# Editing a nanobody against RADIALIS

The surface of RADIALIS covered by this nanobody was mostly helical, with one short loop at its edge. Leucine, valine and aromatic side chains gave it a nonpolar middle, bordered by several acidic residues. All structures and outcomes here are computational predictions, not measurements, and only experiments could confirm them.

Target sequence: MASNSISSSSWTTKQNKQFEKALAVYDKDTPDRWQNIARAVGGKSAEEVKRHYEILVEDLNRIESG

Starting nanobody: QVQLVESGGGLVQAGGSLRLSCGASGTSGIIYYMGWYRQASGKQRELVASIFFLGDTKYADSVKGRFTISRDNAKNTVYLQMNSLKPEDTAVYYCKARTLLDLERYAYWGQGTQVTVSS

This is the structural model for those sequences.
């Protein structure tokens, strides 16, 4: 499936690359962390970016459980 | 390819402390998950503690209150502070890391470091 879907719920390859770059920069628990990451990603809200990270954590926890 | 190198293992008296370190190299992306696993002779490898990039942690019940996992994201290094060690903690301790590269979830393991707790 193409990573550049126009759906607001999907993430393109470019958005994921920007997410990782921004996450490395904004890695402290500050009130504006998710806003700053969203600004860097583009096309996603702060809540969508936070949820993206939470989904990754949930997915990795599932993989680790077996 | 990510390479993981453990250090800090050794022989310690019961009640003592050790600090394990695991440094990761060769990554071009985020290491979202780092964890410590252990395998005692004749037993299955088990999770000891894990930590995510932004600090969420998990611990095995047998080590809660005695072990603390932490990480330094700038150094791609995870630590395990082991206090109040018991002979039952004797095992080879392995570091594990997971990355996300183009939506794939790669797992990498270190070669292990021996921890021996004498009574």
């Amino acid at each position: 499936m193409a990573s550049n879907s126009i759906s607001s719920s999907s993430w393109t390859t470019k958005q994921n690359k920007q997410f990782e770059k921004a996450l490395a920069v904004y890695d402290k628990d500050t009130p504006d962390r998710w806003q700053n990451i969203a600004r860097a990603v583009g096309g996603k809200s702060a809540e969508e970016v936070k949820r993206h990270y939470e989904i990754l954590v949930e997915d990795l926890n599932r993989i680790e459980s077996g | 390819q990510v390479q993981l190198v453990e250090s800090g293992g050794g022989l310690v008296q019961a009640g003592g402390s050790l600090r394990l370190s695991c440094g990761a190299s060769g990554t071009s992306g985020i290491i979202y998950y780092m964890g410590w696993y252990r395998q005692a002779s004749g037993k299955q490898r088990e999770l000891v503690a894990s930590i995510f990039f932004l600090g969420d942690t998990k611990y095995a019940d047998s080590v809660k209150g005695r072990f603390t996992i932490s990480r330094d994201n700038a150094k791609n290094t995870v630590y395990l502070q082991m206090n109040s060690l018991k002979p039952e903690d004797t095992a080879v301790y392995y570091c594990k890391a997971r990355t996300l590269l183009d939506l794939e979830r790669y797992a990498y393991w270190g070669q292990g470091t021996q921890v021996t707790v004498s009574s």

Residues are numbered sequentially along each chain, without an antibody numbering scheme. At the start, the binder's CDR1 lay against target E20, A24 and L56 and reached E64. CDR2 stretched from target L23 and D27 to V57, L60 and N61, while CDR3 formed salt bridges with target D59 and E64. Each round applied edits to the template, the best design up to that point, and was judged against it.

1. With D56E in CDR2, the design ranked better. The aspartate had only grazed target V57, whereas the glutamate lay against target Y53 and hydrogen-bonded to it. The extra methylene probably gave the carboxylate the reach it needed. This design became the template.

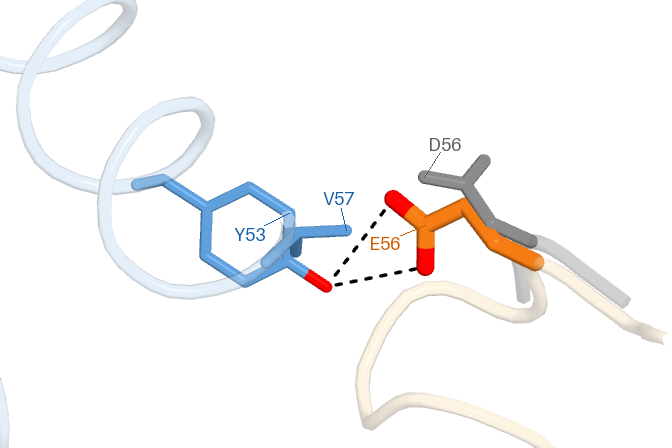
D56E near target Y53 and V57, with the old side chain in gray, the new one in orange and target residues in blue. These views use one predicted model apiece and draw its polar contacts as dashes; only those that persist from model to model count as bonds in the text.

2. Y32M in CDR1 and F52M in CDR2 together improved the modelled interface. Binder M32 gave up the tyrosine's contact and hydrogen bond with target E20, kept target Y53 and L56, and added V57 and L60. Binder M52 held target V57 and L60 but no longer reached N61. Elsewhere, binder Y33 and L103 met target L60, and binder L100 met target E20. Flexible methionines may have fitted this nonpolar helix face more closely than rigid rings, although neither edit was tested alone. Both were carried forward.

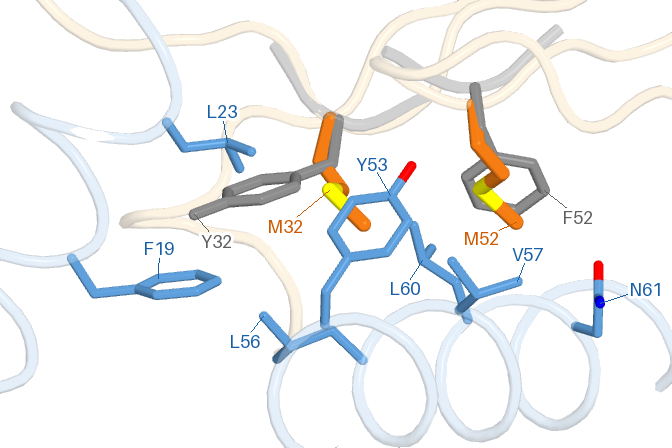
Y32M and F52M among target Y53, L56, V57, L60 and N61.

3. The CDR3 edit L103G left the ranking essentially unchanged. The leucine's contact with target L60 gave way to a backbone hydrogen bond with target E20. Binder D102 also bonded to E20 through its backbone and formed a salt bridge with target K17, though its own negative charge lay close to E20. Meanwhile, binder I30 lost its hold on target E20 and A24. Gains and losses seemed to cancel, and the template was retained.

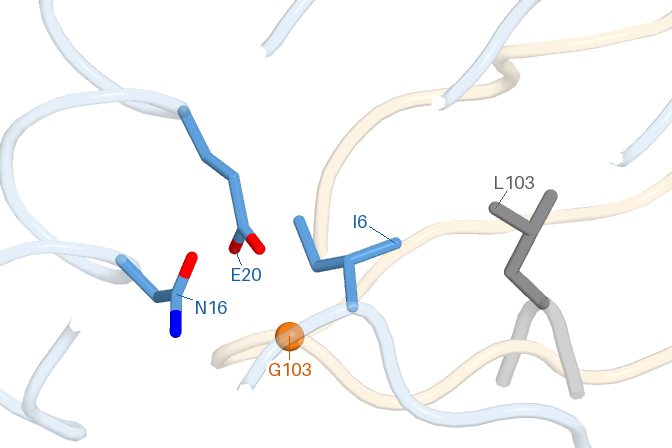
L103G near target N16 and E20, with the old binder superimposed on the new pose.

4. L54T in CDR2 was far inferior by the score. The leucine had nestled among target L23, D27, R33, W34 and Y53, with a backbone hydrogen bond to Y53. Threonine merely brushed that tyrosine. Binder E56 also lost its hydrogen bond to it, and binder M32 left target L56 and V57. A short, polar side chain apparently could not fill this pocket or steady the neighbouring contacts. The edit was discarded.

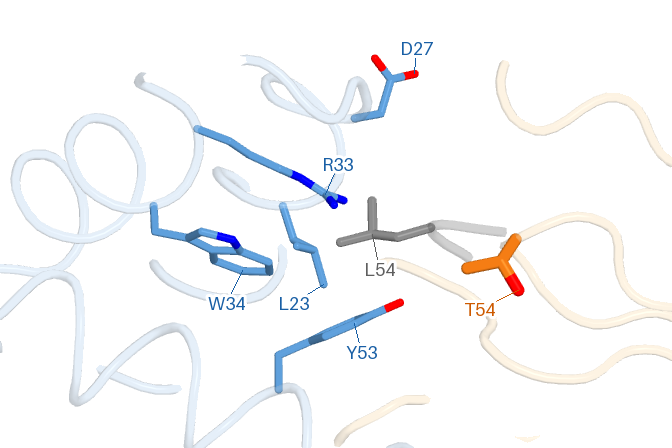
L54T beside target L23, D27, R33, W34 and Y53.

5. When M52F in CDR2 was paired with E104R in CDR3, the modelled interface deteriorated. Binder F52 regained target N61, and R104, replacing a glutamate with no stable partner, touched target I63 and formed a salt bridge with D59. Binder L100 and L103 added contacts with target F19 and L56, respectively, while binder R98 lost its packing against target E64. These mostly favorable-looking changes did not explain the decline, and neither edit was kept.

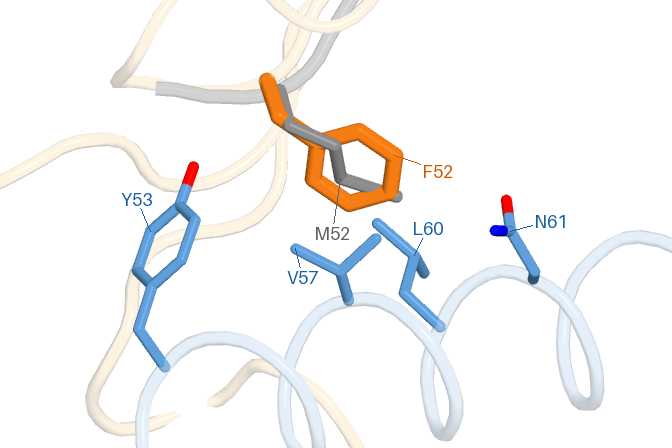
M52F near target Y53, V57, L60 and N61.

6. The CDR2 pair M52Y and E56W ranked far worse. Binder Y52 preserved the contacts with target V57 and L60 and added a hydrogen bond to N61. Binder W56, however, rested against target N61 and abandoned the glutamate's interactions with target Y53. Binder M32 also lost target V57, and framework N73 lost a hydrogen bond to target D27. Two bulky rings may have crowded the helix, but their effects could not be separated. The template stood.

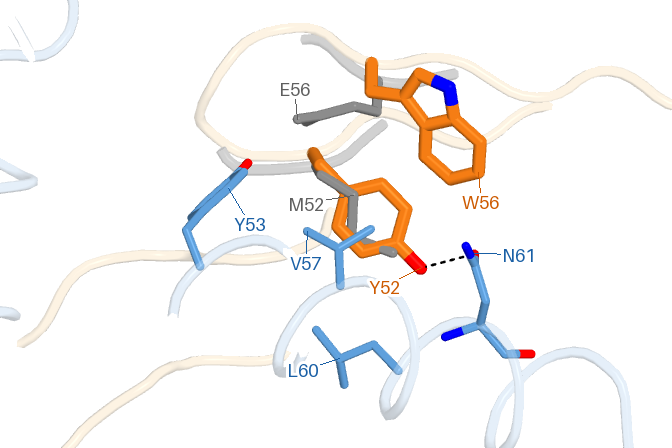
M52Y and E56W near target Y53, V57, L60 and N61.

7. L54F in CDR2, combined with R98Y and L103G in CDR3, gave a design that was superior by the score. Binder F54 kept all the leucine's partners and reached target K28 as well. Binder Y98 exchanged a salt bridge with target E64 for a hydrogen bond and also covered L60. Binder G103 again bonded to target E20 through its backbone, binder D102 met target K17, and framework N73 engaged target D27. Binder I30 lost its hydrogen bond to target E20, M32 lost target V57, and F53 lost target A24. Since L103G alone had been neutral, the gain plausibly involved one or both new rings. All three edits entered the template.

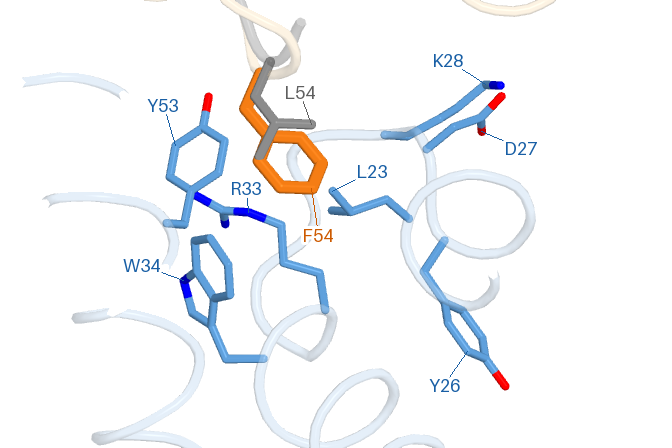
L54F among target L23, D27, K28, R33, W34 and Y53.

8. The design carrying Y33E in CDR1 and F54L in CDR2 ranked worse. Binder Y33 had lain across target L60 and E64; glutamate lost that packing and put a negative charge beside E64. Binder L54 no longer reached target K28. In the framework, Y37 lost its hydrogen bond to target E64 and N73 let go of target D27, although a few contacts formed elsewhere. Charge repulsion and a less completely filled pocket were both plausible causes. Both edits were dropped.

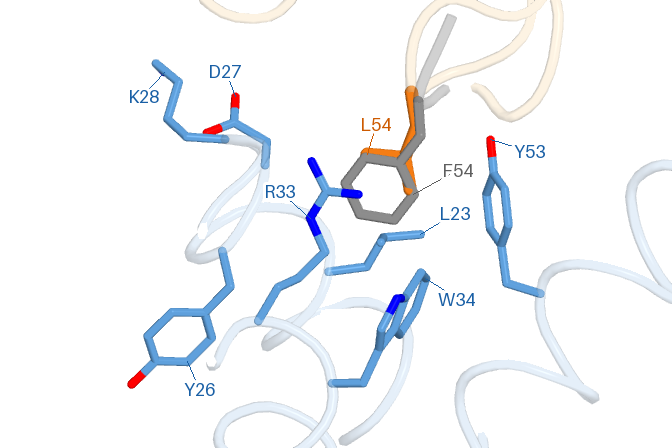
F54L among target L23, D27, K28, R33, W34 and Y53.

9. Y108K, at the end of CDR3, made no appreciable difference to the score. Neither side chain had a lasting contact with the target, so the added positive charge apparently found no partner. The template kept its tyrosine.

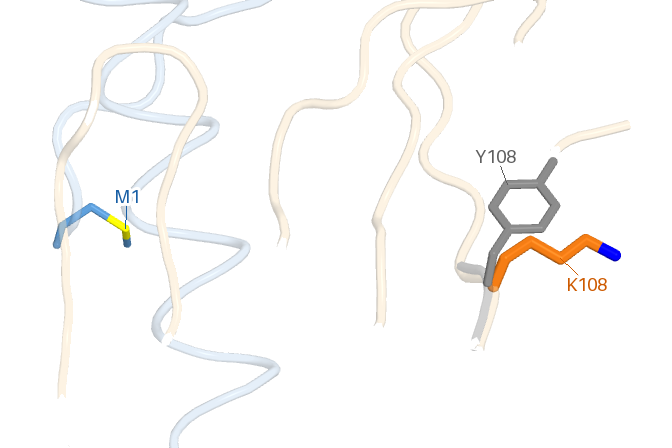
Y108K, shown with target M1.

10. With F54Y in CDR2, the modelled interface deteriorated sharply. The tyrosine retained most pocket contacts and hydrogen-bonded to target R33 and the backbone of Y26. It lost target K28 and the backbone hydrogen bond to target Y53, and framework N73 no longer lay against target D27. Accommodating the hydroxyl may have displaced the residue, at a cost the new bonds did not repay. Phenylalanine stayed.

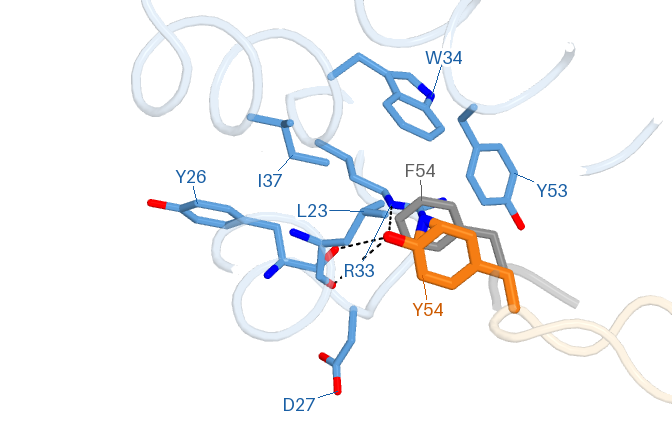
F54Y among target L23, Y26, D27, R33, W34 and Y53.

11. I30Y in CDR1 proved inferior by the score. Both side chains touched target E20 and L23, and the only addition was a contact between binder D102 and target T13. The contacts offered no clear explanation, though the ring may have fitted less comfortably than the compact isoleucine. The edit was rejected.

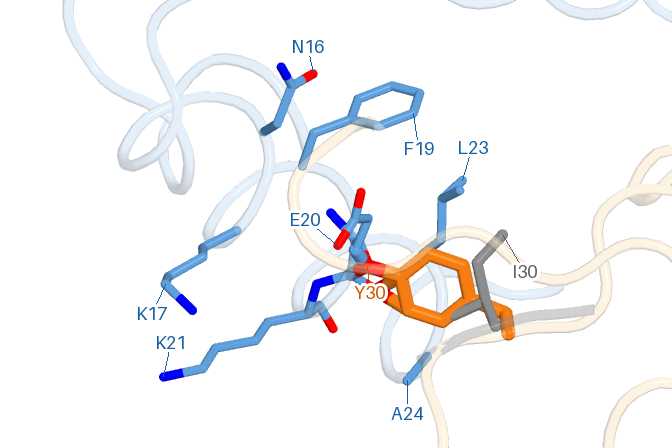
I30Y near target E20, L23 and A24.

12. Combining I30Y in CDR1 with L101K and G103H in CDR3 made the design rank far worse. Binder Y30 again met target E20 and L23, and K101, like the leucine, only skimmed E20. Binder H103 kept the backbone hydrogen bond to target E20 and added a contact with N16. The drop exceeded that of I30Y alone, which implicated the CDR3 edits. Replacing glycine might have strained the loop, but the contacts did not show a cause. None of the three was adopted.

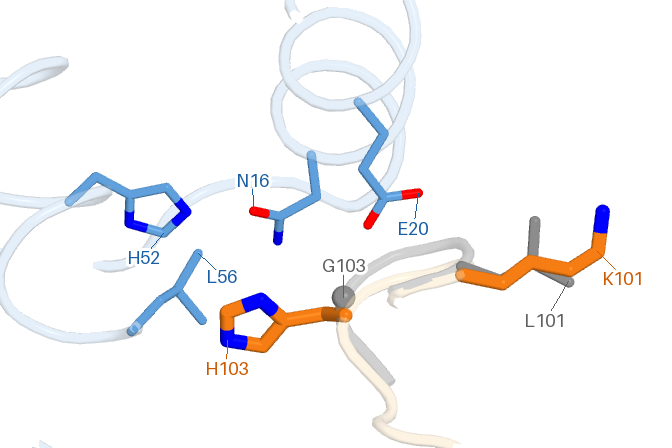
G103H and L101K near target N16, E20 and L56.

13. After L101E in CDR3, the ranking was about level. Glutamate, like leucine, made only glancing contact with target E20, probably too little for their like charges to matter. The template was left as it was.

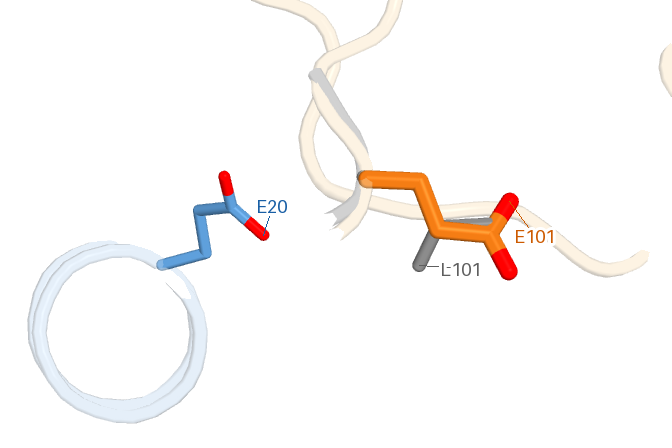
L101E beside target E20.

14. The modelled interface deteriorated with M52L in CDR2. Leucine kept target V57 but fell short of L60. Binder M32 also lost target L60, and binder E56 lost its packing against target Y53. Because both side chains were nonpolar, shape was the likelier cause, with branched leucine unable to extend as methionine did. M52 was retained.

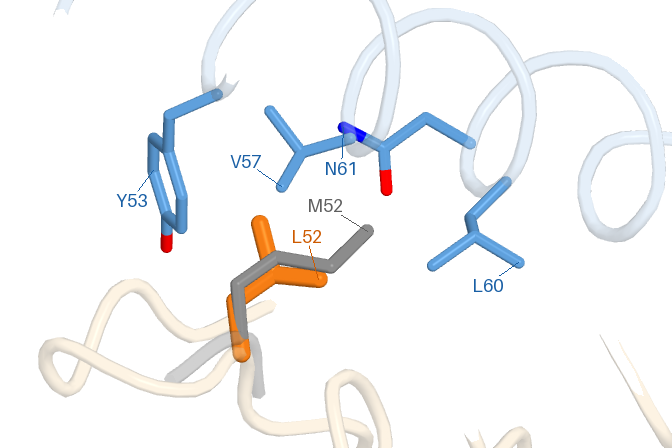
M52L near target Y53, V57, L60 and N61.

15. F53Y in CDR2, with L100V and Y106Q in CDR3, was on a par with the template. The new binder tyrosine kept target L23 and D27, hydrogen-bonded to the L23 backbone and touched target Y53. The shorter V100 lost target L56 and scarcely reached E20, while binder position 106 remained out of contact. Binder R105 gained target I63 as M32 lost target L60. These changes may have offset one another, and the edits were set aside.

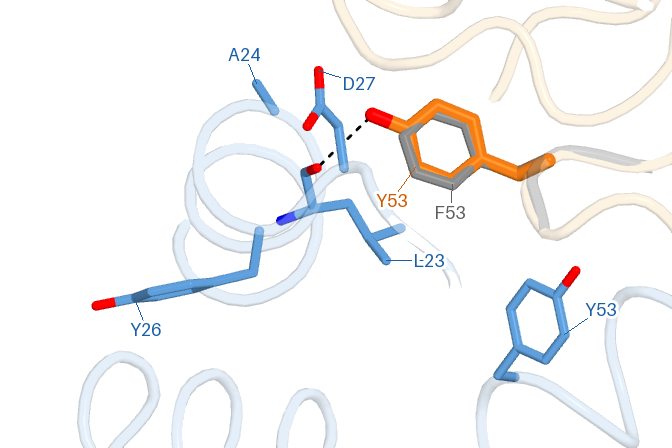
F53Y near target L23, A24, D27 and Y53.

16. M52Q in CDR2 and E104F in CDR3 left the score much the same. Binder Q52 lost target L60 but stayed against V57 and hydrogen-bonded to its backbone and to N61. Binder F53 gained a contact with target Y53, and F104 found no stable partner. Glutamine, unbranched near the backbone like methionine, may have made up for lost packing with polar bonds. The template did not change.

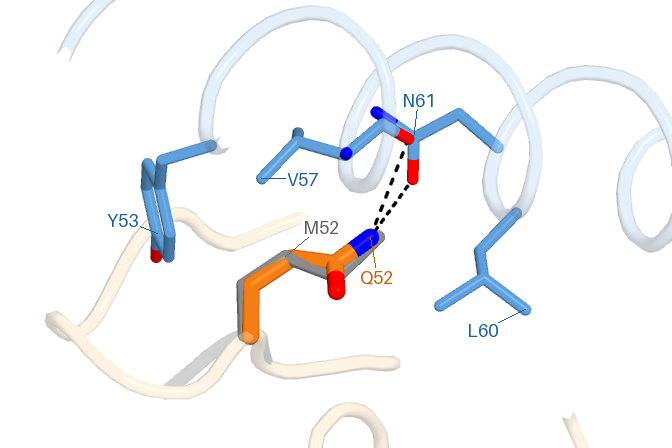
M52Q near target Y53, V57, L60 and N61.

17. E104Y in CDR3 ranked neither better nor worse. Like glutamate and phenylalanine before it, tyrosine made no persistent contact with the target, which probably explained the indifference. It was not carried forward.

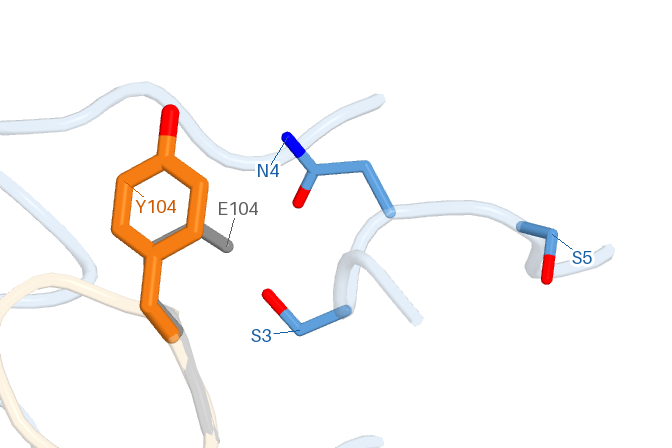
E104Y, shown with target S3, N4 and S5.

18. F53Y in CDR2, together with D102S and G103A in CDR3, was far inferior by the score. The complex could not be modelled reliably, so the new contacts were unknown. In the template, binder F53 had rested against target L23 and D27, D102 had formed a salt bridge with target K17, and the backbones of D102 and G103 had bonded to target E20. Because F53Y had been tolerated in round 15, suspicion fell on the lost charge or the lost glycine flexibility, though neither was isolated. The edits were discarded.

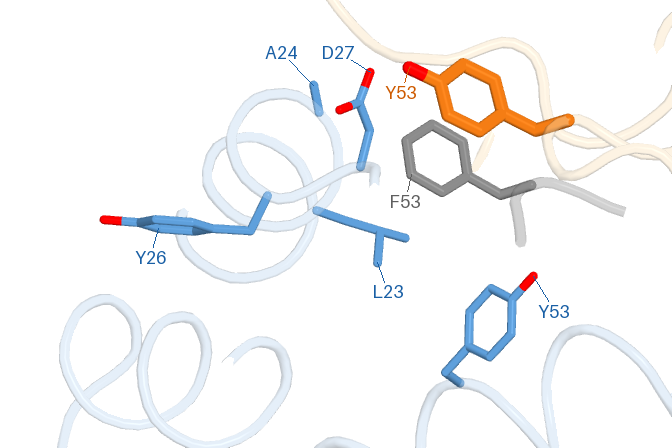
F53Y, shown with target L23, A24, D27 and Y53.

The best design overall was the template from round 7, carrying Y32M, F52M, L54F, D56E, R98Y and L103G. It ranked far better than the starting nanobody, and its interface was predicted with confidence.

Final nanobody: QVQLVESGGGLVQAGGSLRLSCGASGTSGIIMYMGWYRQASGKQRELVASIMFFGETKYADSVKGRFTISRDNAKNTVYLQMNSLKPEDTAVYYCKAYTLLDGERYAYWGQGTQVTVSS

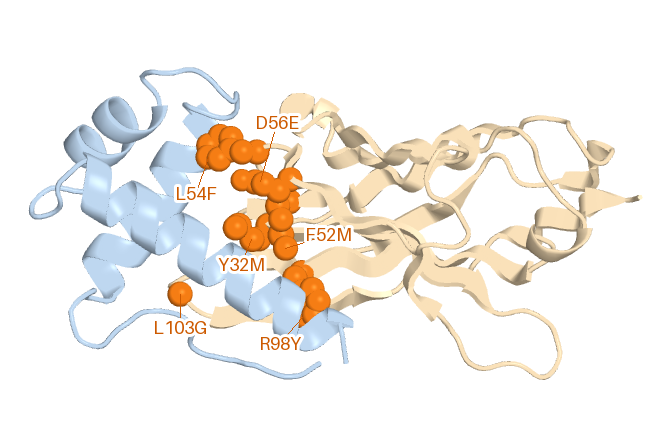
The final complex, with the target in pale blue, the binder in pale orange and side chains that differ from the start as orange spheres.

The predictions favored a large nonpolar side chain at binder position 54, in the pocket formed by target L23, D27, R33, W34 and Y53. Phenylalanine occupied it in the best design and leucine also fitted, whereas threonine and tyrosine fared badly. Along the helix bearing target Y53, L56, V57 and L60, they favored flexible methionines at binder positions 32 and 52, with glutamate at 56 bonding to target Y53. Glutamine at 52 appeared tolerable, but leucine and the combinations placing a ring there ranked lower.

At one edge, the favored design surrounded target E64 with binder Y33, Y37, K96 and Y98, and an acid at binder position 33 looked best avoided. At the other, binder I30 and L100 lay against target E20, while D102 and G103 bonded to it through their backbones and D102 paired with target K17. A ring at binder position 30 was disfavored, as were the combinations that replaced G103. Single edits at binder positions 101, 104 and 108 offered nothing. Overall, predicted binding seemed to depend more on close fit than on added hydrogen bonds or salt bridges.